User: What surface does this binder cover? It is a 70-residue minibinder, and its target is large ribosomal subunit protein bL9 from Chlorobium phaeobacteroides.

Target: MKVILRKDVAALGDAGEVVAVKNGYANNYLIPQGMAIRATEGTLKALETERKQQVKKVEMLRKTARELAAKIEQMTLKVFAKAGESGKLFGTVTSGDIADALKAQGIEIDRRKITLEAPVKTLGKYEADAKVFSDVAVKISFEVEAEGSEA

Starting binder: SEEEKARERAQDKQYMKDGREHMMKSPGLSEENKAGFAKEYERIVAFYEKDPDGGEKEFNALVQKYKALQ

In silico complex, binder last:
Amino acid sequence: MKVILRKDVAALGDAGEVVAVKNGYANNYLIPQGMAIRATEGTLKALETERKQQVKKVEMLRKTARELAAKIEQMTLKVFAKAGESGKLFGTVTSGDIADALKAQGIEIDRRKITLEAPVKTLGKYEADAKVFSDVAVKISFEVEAEGSEA
Amino acid sequence: SEEEKARERAQDKQYMKDGREHMMKSPGLSEENKAGFAKEYERIVAFYEKDPDGGEKEFNALVQKYKALQ
């Protein structure tokens, strides 16, 4: 019989897959354990509707992500850090510092989605990469200024 | 095909293993009934190697027998 998996089953497949299994396995174990449901016209149609709704949701998130990426691309983010007279920082700028600076501008991005190419050790202009969505990435232009420098 | 038969046998073996594990954890079976199930399970697994279709039928019957005792 065909079943729709509700959970990942190593011998069968991933959650959401339609797989062929023997009737005993389905009726005596998978279905009673909530690991699968019978693939009927009704359950397959419901699954298709859910997939279509999920596609629309993903497309909306992607559109929002592209709008956010365009906003970020047009800005130069200011990051303030303590530095000595030579312009050397007393530490480094992390992806967390960039995320915090973005949050101050009303932009929320998970710090784990922000990547620096090299350690930031001095004042100056830099770029970081941000993955805003699965296929939406943007470069963040930022400038590291000495703490107490006011615009 | 030989690949389809291998996949079916892997699925059958996983089912028998999962079914045994589930039955051993059942709160509705006495330890005596769990021991009886385990003994019949071992015989059926050995028989399955000689006759996969027959072994599957006996495993399904074993499951039904012990479900009725819960």

Reply: It covers the target's loop residues A11, L12 and K22, strand residue V21, and helical residues G24, Y25, N28, Y29 and Q33. From binder helix 1, Q11 lies against target L12, V21 and Y25, Y15 against G24, Y25 and N28, and D18 and H22 against Y29. Helix 3 reaches target K22 and N28. All structures and binding effects here are computed, and no binder was made or measured. Each design is compared with the template, meaning the best design so far.

User: If the binder carried Q64S, would it bind more strongly?

Reply: No, predicted binding stays about the same. Q64 in helix 3 hydrogen-bonds to target N28, while the shorter serine makes no lasting contact. That bond appears dispensable here, and the starting binder remains the template.

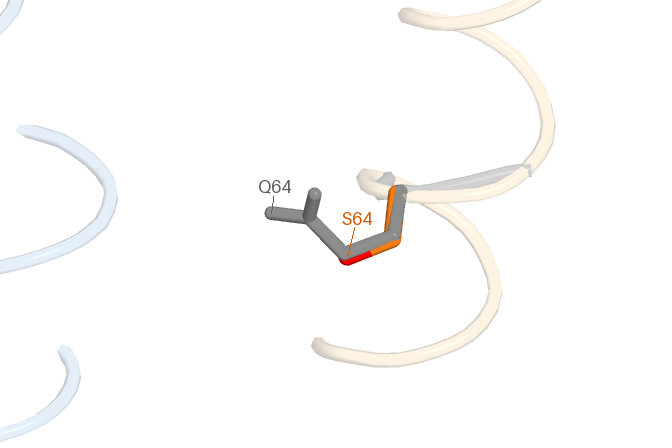
Q64S with the old binder overlaid on the new pose, old side chain gray and new orange; target residues, otherwise blue, are too distant to appear. These views use one predicted model apiece and draw its polar contacts as dashes; a bond that most other predictions lack is treated as absent in the text.

User: Does Y15Q+N60S make it a weaker binder?

Reply: Yes, far weaker in the prediction. Binder Y15 and N60 both hydrogen-bond to target N28, and Y15 also covers G24 and Y25. With both replaced, the binder cannot be placed reliably. Losing the broad ring is a plausible cause, though the two effects are not separated.

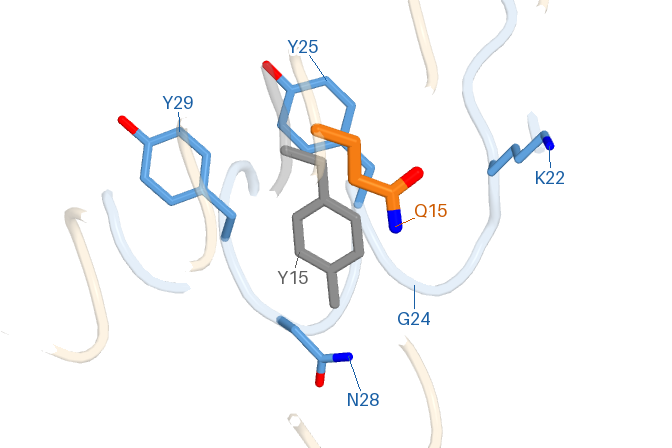
Y15Q beside target K22, G24, Y25, N28 and Y29.

User: Does E56Y make it stickier?

Reply: No, it is modelled as about equally sticky. E56 in helix 3 forms a salt bridge with target K22. Tyrosine gives that up but still rests on the lysine and hydrogen-bonds to the target's G24 backbone, which may compensate.

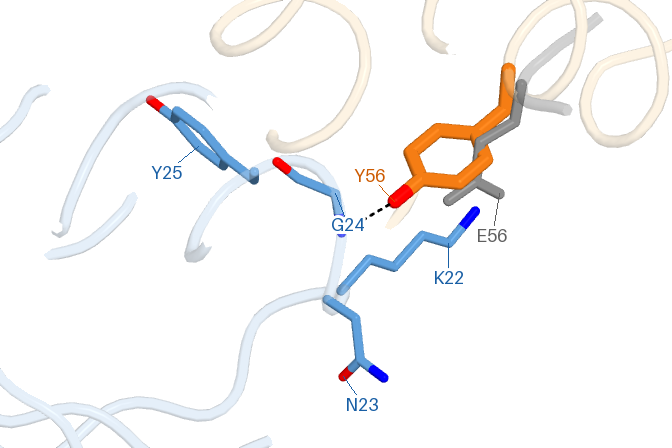
E56Y beside target K22, N23, G24 and Y25.

User: Would H22Q+E31K strengthen binding?

Reply: No, computed binding is about the same. Binder H22 leans on target Y29 and hydrogen-bonds to Q33, whereas glutamine only grazes them. Position 31 in helix 2 has no stable contact either way. The histidine seems to contribute little.

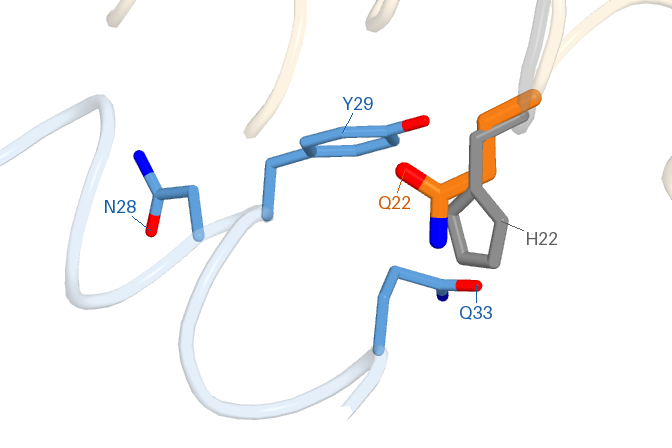
H22Q beside target N28, Y29 and Q33.

User: Does H22L weaken binding?

Reply: No, predicted binding is far stronger, and this becomes the template. Leucine loses the hydrogen bond to target Q33 but packs against both Y29 and Q33. A nonpolar side chain probably suits the Y29 ring better than histidine or glutamine, which cost more to remove from water.

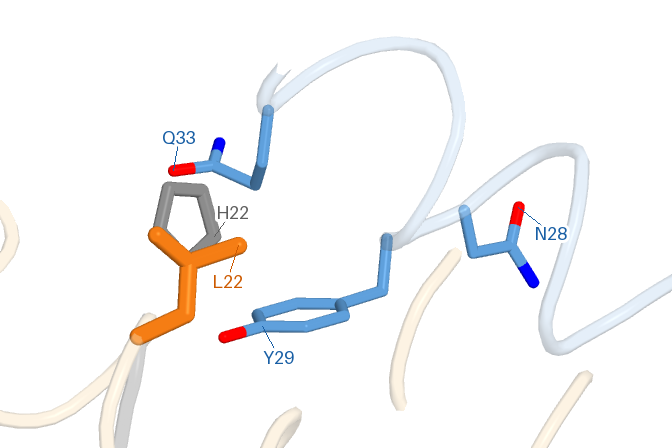
H22L beside target N28, Y29 and Q33.

User: Is the binder stickier with E56L?

Reply: No, it is predicted to be far less sticky, with no dependable bound arrangement. Glutamate pairs with target K22, and the tolerated tyrosine bonds to the nearby backbone. Leucine's side chain can do neither, so this position may need a polar group, though not necessarily a charge.

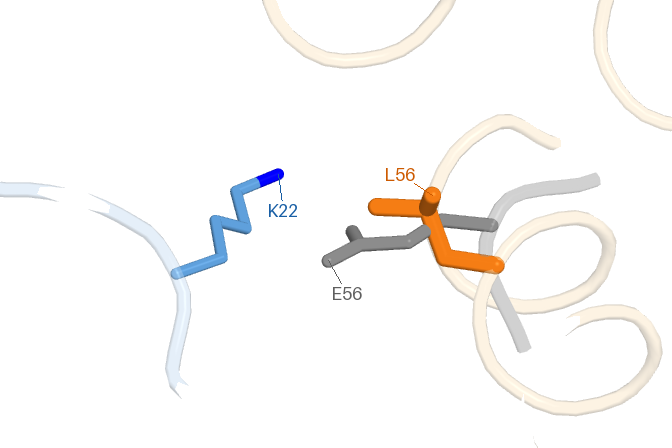
E56L beside target K22.

User: With K13N+Y15F+D18E, would binding get stronger?

Reply: No, it is expected to weaken instead. All three lie in helix 1, where position 13 stays clear of the target. E18 keeps aspartate's hydrogen bond to target Y25 and its contact with Y29. F15 rests on target G24, Y25 and Y29 but, lacking a hydroxyl, loses the bonds to G24 and N28. That loss may matter, although the longer E18 could also contribute.

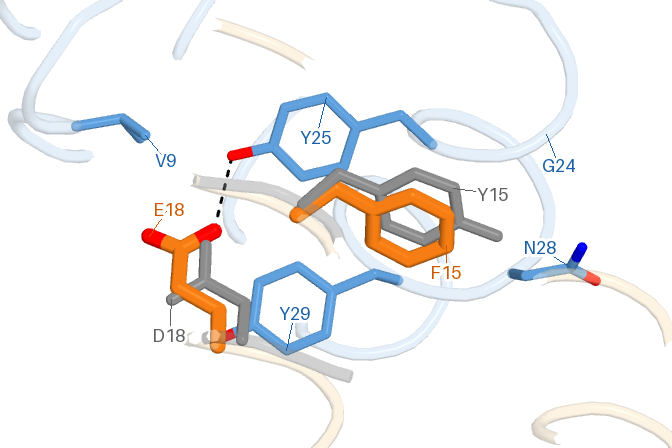
Y15F+D18E beside target V9, G24, Y25, N28 and Y29.

User: Does Y15S make it a weaker binder?

Reply: Yes, far weaker by prediction, and its placement becomes uncertain. Serine has a hydroxyl but lacks tyrosine's reach and the ring that covers target G24 and Y25. This single substitution points to binder Y15 as an anchor.

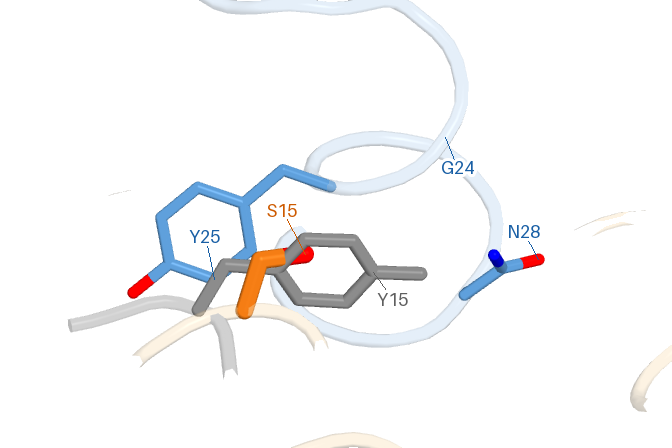
Y15S beside target G24, Y25 and N28.

User: Does G28K+E58K+L69K make it stickier?

Reply: No, about equally sticky as modelled, so the template stays. Binder position 28 is in a loop, and 58 and 69 are in helix 3. None holds a target contact before or after, so the added positive charge apparently finds no partner.

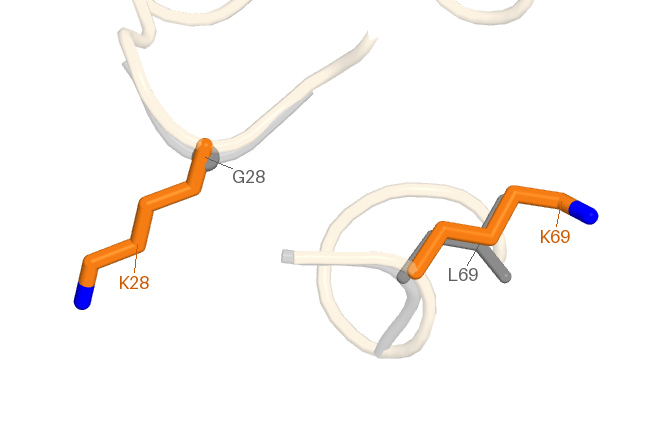
G28K+L69K, with no target residue near enough to show.

User: If it carried G28K+N33D+K67L, would binding get stronger?

Reply: Yes, slightly in the prediction, and all three enter the template alongside H22L. Binder K28 in the loop and D33 in helix 2 stay off the target. In helix 3, L67 settles against target N28, where lysine had no steady contact, although binder Q64 loses its bond to N28. The new packing is the likeliest explanation, but it is not isolated.

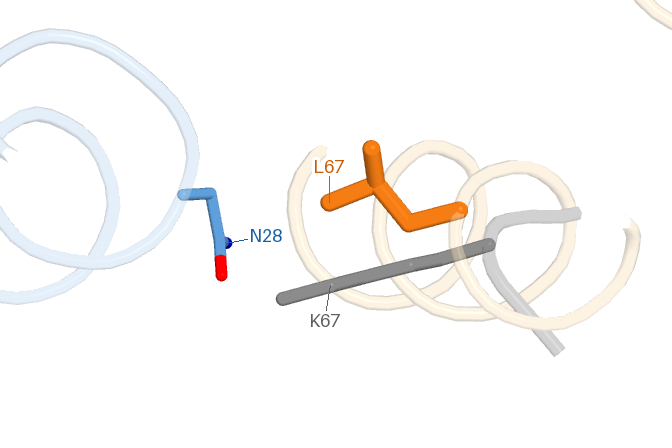
K67L beside target N28.

User: Does D18I weaken binding?

Reply: Yes, computed binding is much weaker, and no convincing complex emerges. Binder D18 hydrogen-bonds to target Y25 while touching Y29. Isoleucine's side chain cannot make that bond, which suggests that this spot between two tyrosines needs a polar partner.

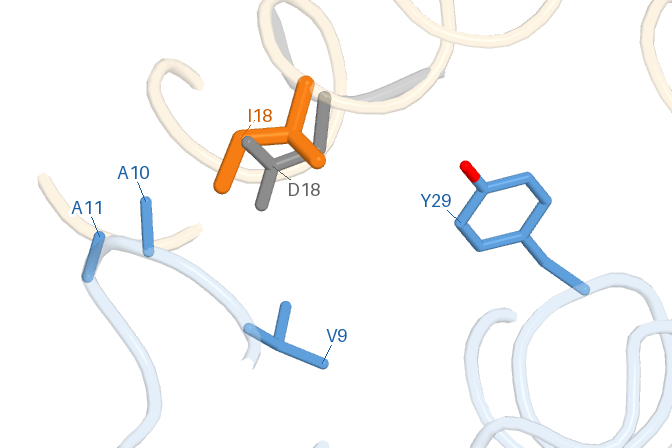
D18I with the old binder overlaid on the new pose, beside target V9, A10, A11 and Y29.

User: Is it stickier with Q14F+V63Y?

Reply: No, it is predicted to be less sticky. F14 in helix 1 touches target A11 as glutamine does, and Y63 in helix 3 adds target Y29 to valine's contact with N28. However, binder Q11 loses its hold on target V21, Y25 and the K22 backbone. One or both larger rings may shift the binder from its seat.

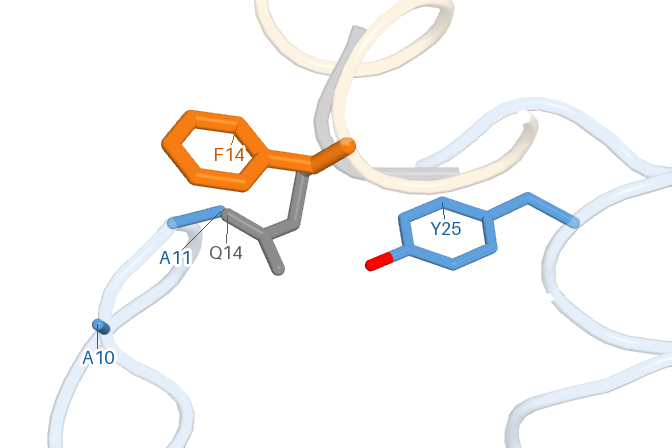
Q14F beside target A10, A11 and Y25.

User: Would A10D+Q14T+D18Q strengthen binding?

Reply: No, modelled binding weakens instead. Along helix 1, position 10 only brushes target A11 either way, and the shorter T14 loses glutamine's firm contact with A11. Q18 keeps the bond to target Y25 and the contact with Y29. Looser packing at 14 or the changed charges could be responsible, but the contacts do not settle it.

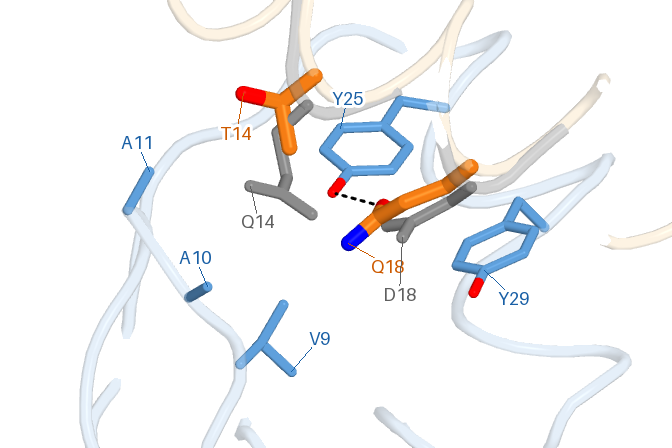
Q14T+D18Q beside target V9, A10, A11, Y25 and Y29.

User: Does E8Q+D12Y+N60H make it a weaker binder?

Reply: Yes, it is predicted to be far weaker, with no trustworthy placement. In the template, binder E8 rests on target K22 and D12 forms a salt bridge with it, while N60 only skims target G24 and N28. Removing two helix 1 acids beside the lysine is a plausible cause, but the bulkier H60 may share the blame.

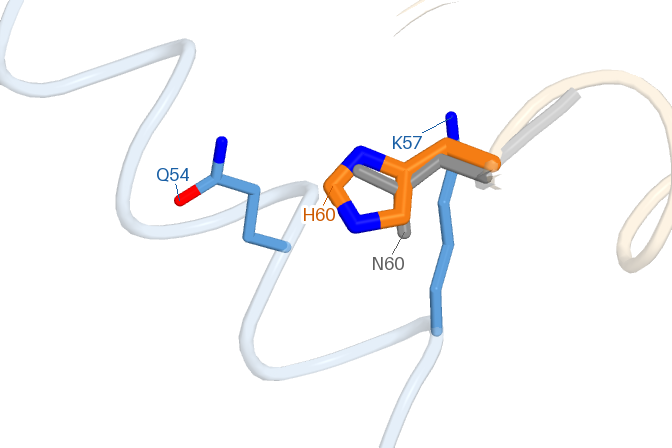
N60H with the old binder overlaid on the new pose, beside target Q54 and K57.

User: Does N60T+Q64S make it stickier?

Reply: Yes, slightly stickier as computed, and both join the template. Binder N60 and Q64 hardly reach target N28, whereas S64 and the backbone of T60 both hydrogen-bond to it. Binder E56 meanwhile loses its salt bridge to target K22. Smaller side chains may let helix 3 sit better against N28. Since Q64S alone is neutral in the starting binder, the gain may depend on T60 or the intervening substitutions.

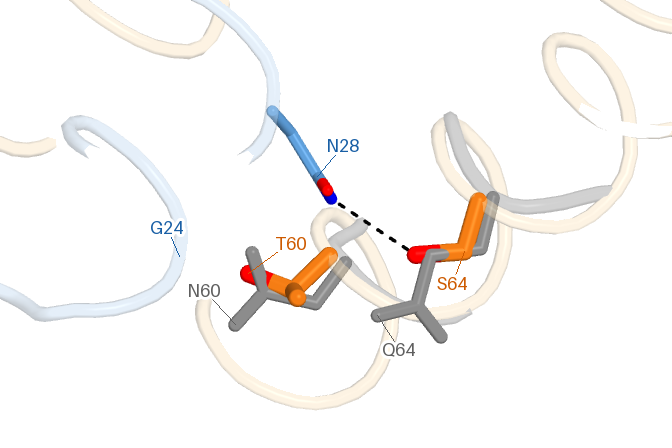
N60T+Q64S beside target G24 and N28.

User: If it carried L67D, would binding get stronger?

Reply: No, it is expected to weaken. Aspartate loses leucine's packing against target N28, and the bonds from binder T60 and S64 to N28 vanish too, although binder D53 gains a salt bridge to target K22. Leucine probably helps hold this end of helix 3 in place.

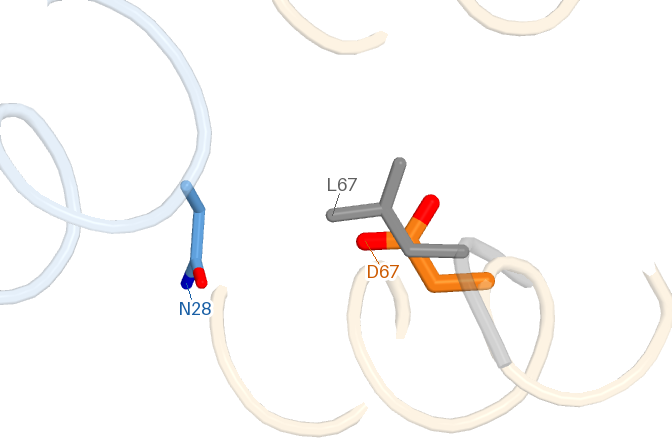
L67D beside target N28.

User: Does Q11M+D18V+L22N weaken binding?

Reply: Yes, predicted binding is far weaker, and the bound position is unresolved. Methionine cannot reproduce Q11's bonds to the target backbone at A20 and K22, valine lacks D18's acceptor for target Y25, and asparagine replaces the nonpolar contact with target Y29. Any of these helix 1 changes could hurt, and D18V resembles the damaging D18I.

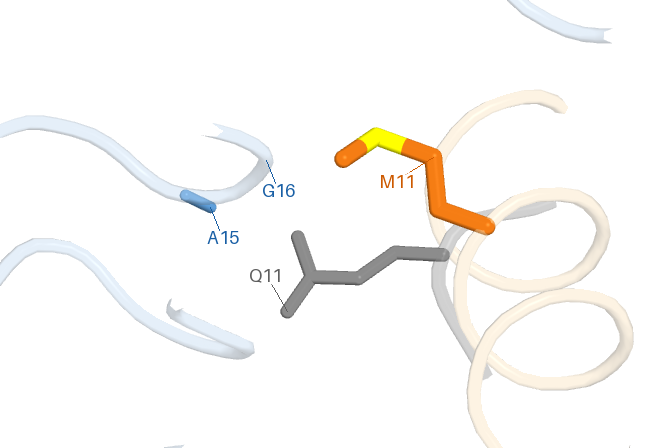
Q11M with the old binder overlaid on the new pose, beside target A15 and G16.

User: Which design is best overall?

Reply: The one carrying H22L+G28K+N33D+N60T+Q64S+K67L. It is predicted to bind far better than the starting binder, with H22L the largest step, and its modelled interface is moderately confident.

Final binder: SEEEKARERAQDKQYMKDGRELMMKSPKLSEEDKAGFAKEYERIVAFYEKDPDGGEKEFTALVSKYLALQ

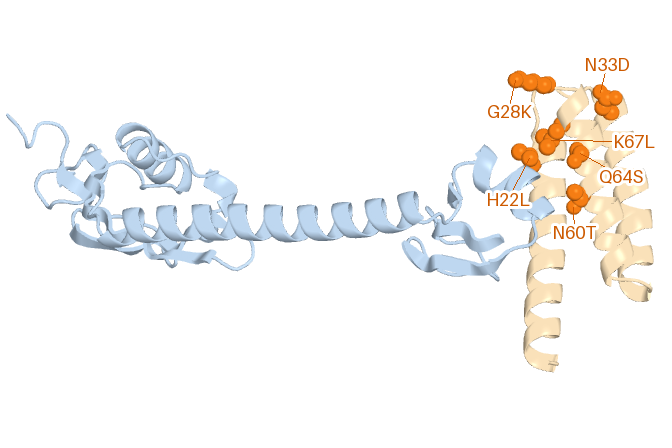
The whole final complex, target pale blue and binder pale orange, with side chains that differ from the start as orange spheres.

User: What does this target want from a binder?

Reply: The predictions favor a helix 1 that combines packing with well-placed hydrogen bonds. Binder Q11 bonds to the target backbone at A20 and K22, Q14 rests on target A10 and A11, and Y15 offers a ring and a hydroxyl around target G24 and Y25. Binder D18 supplies a polar partner for target Y25, and L22 a nonpolar one for Y29.

Around target K22, they favor keeping binder E8 and D12, with glutamate or tyrosine at 56. Around target N28, they favor small polar side chains at binder 60 and 64, supported by nonpolar V63 and L67.

Single substitutions argue against serine at 15, isoleucine at 18, leucine at 56 and aspartate at 67. Combined ones warn, less specifically, against adding large rings at 14 and 63 or removing the acids at 8 and 12. Extra lysines away from the interface bring no clear predicted benefit.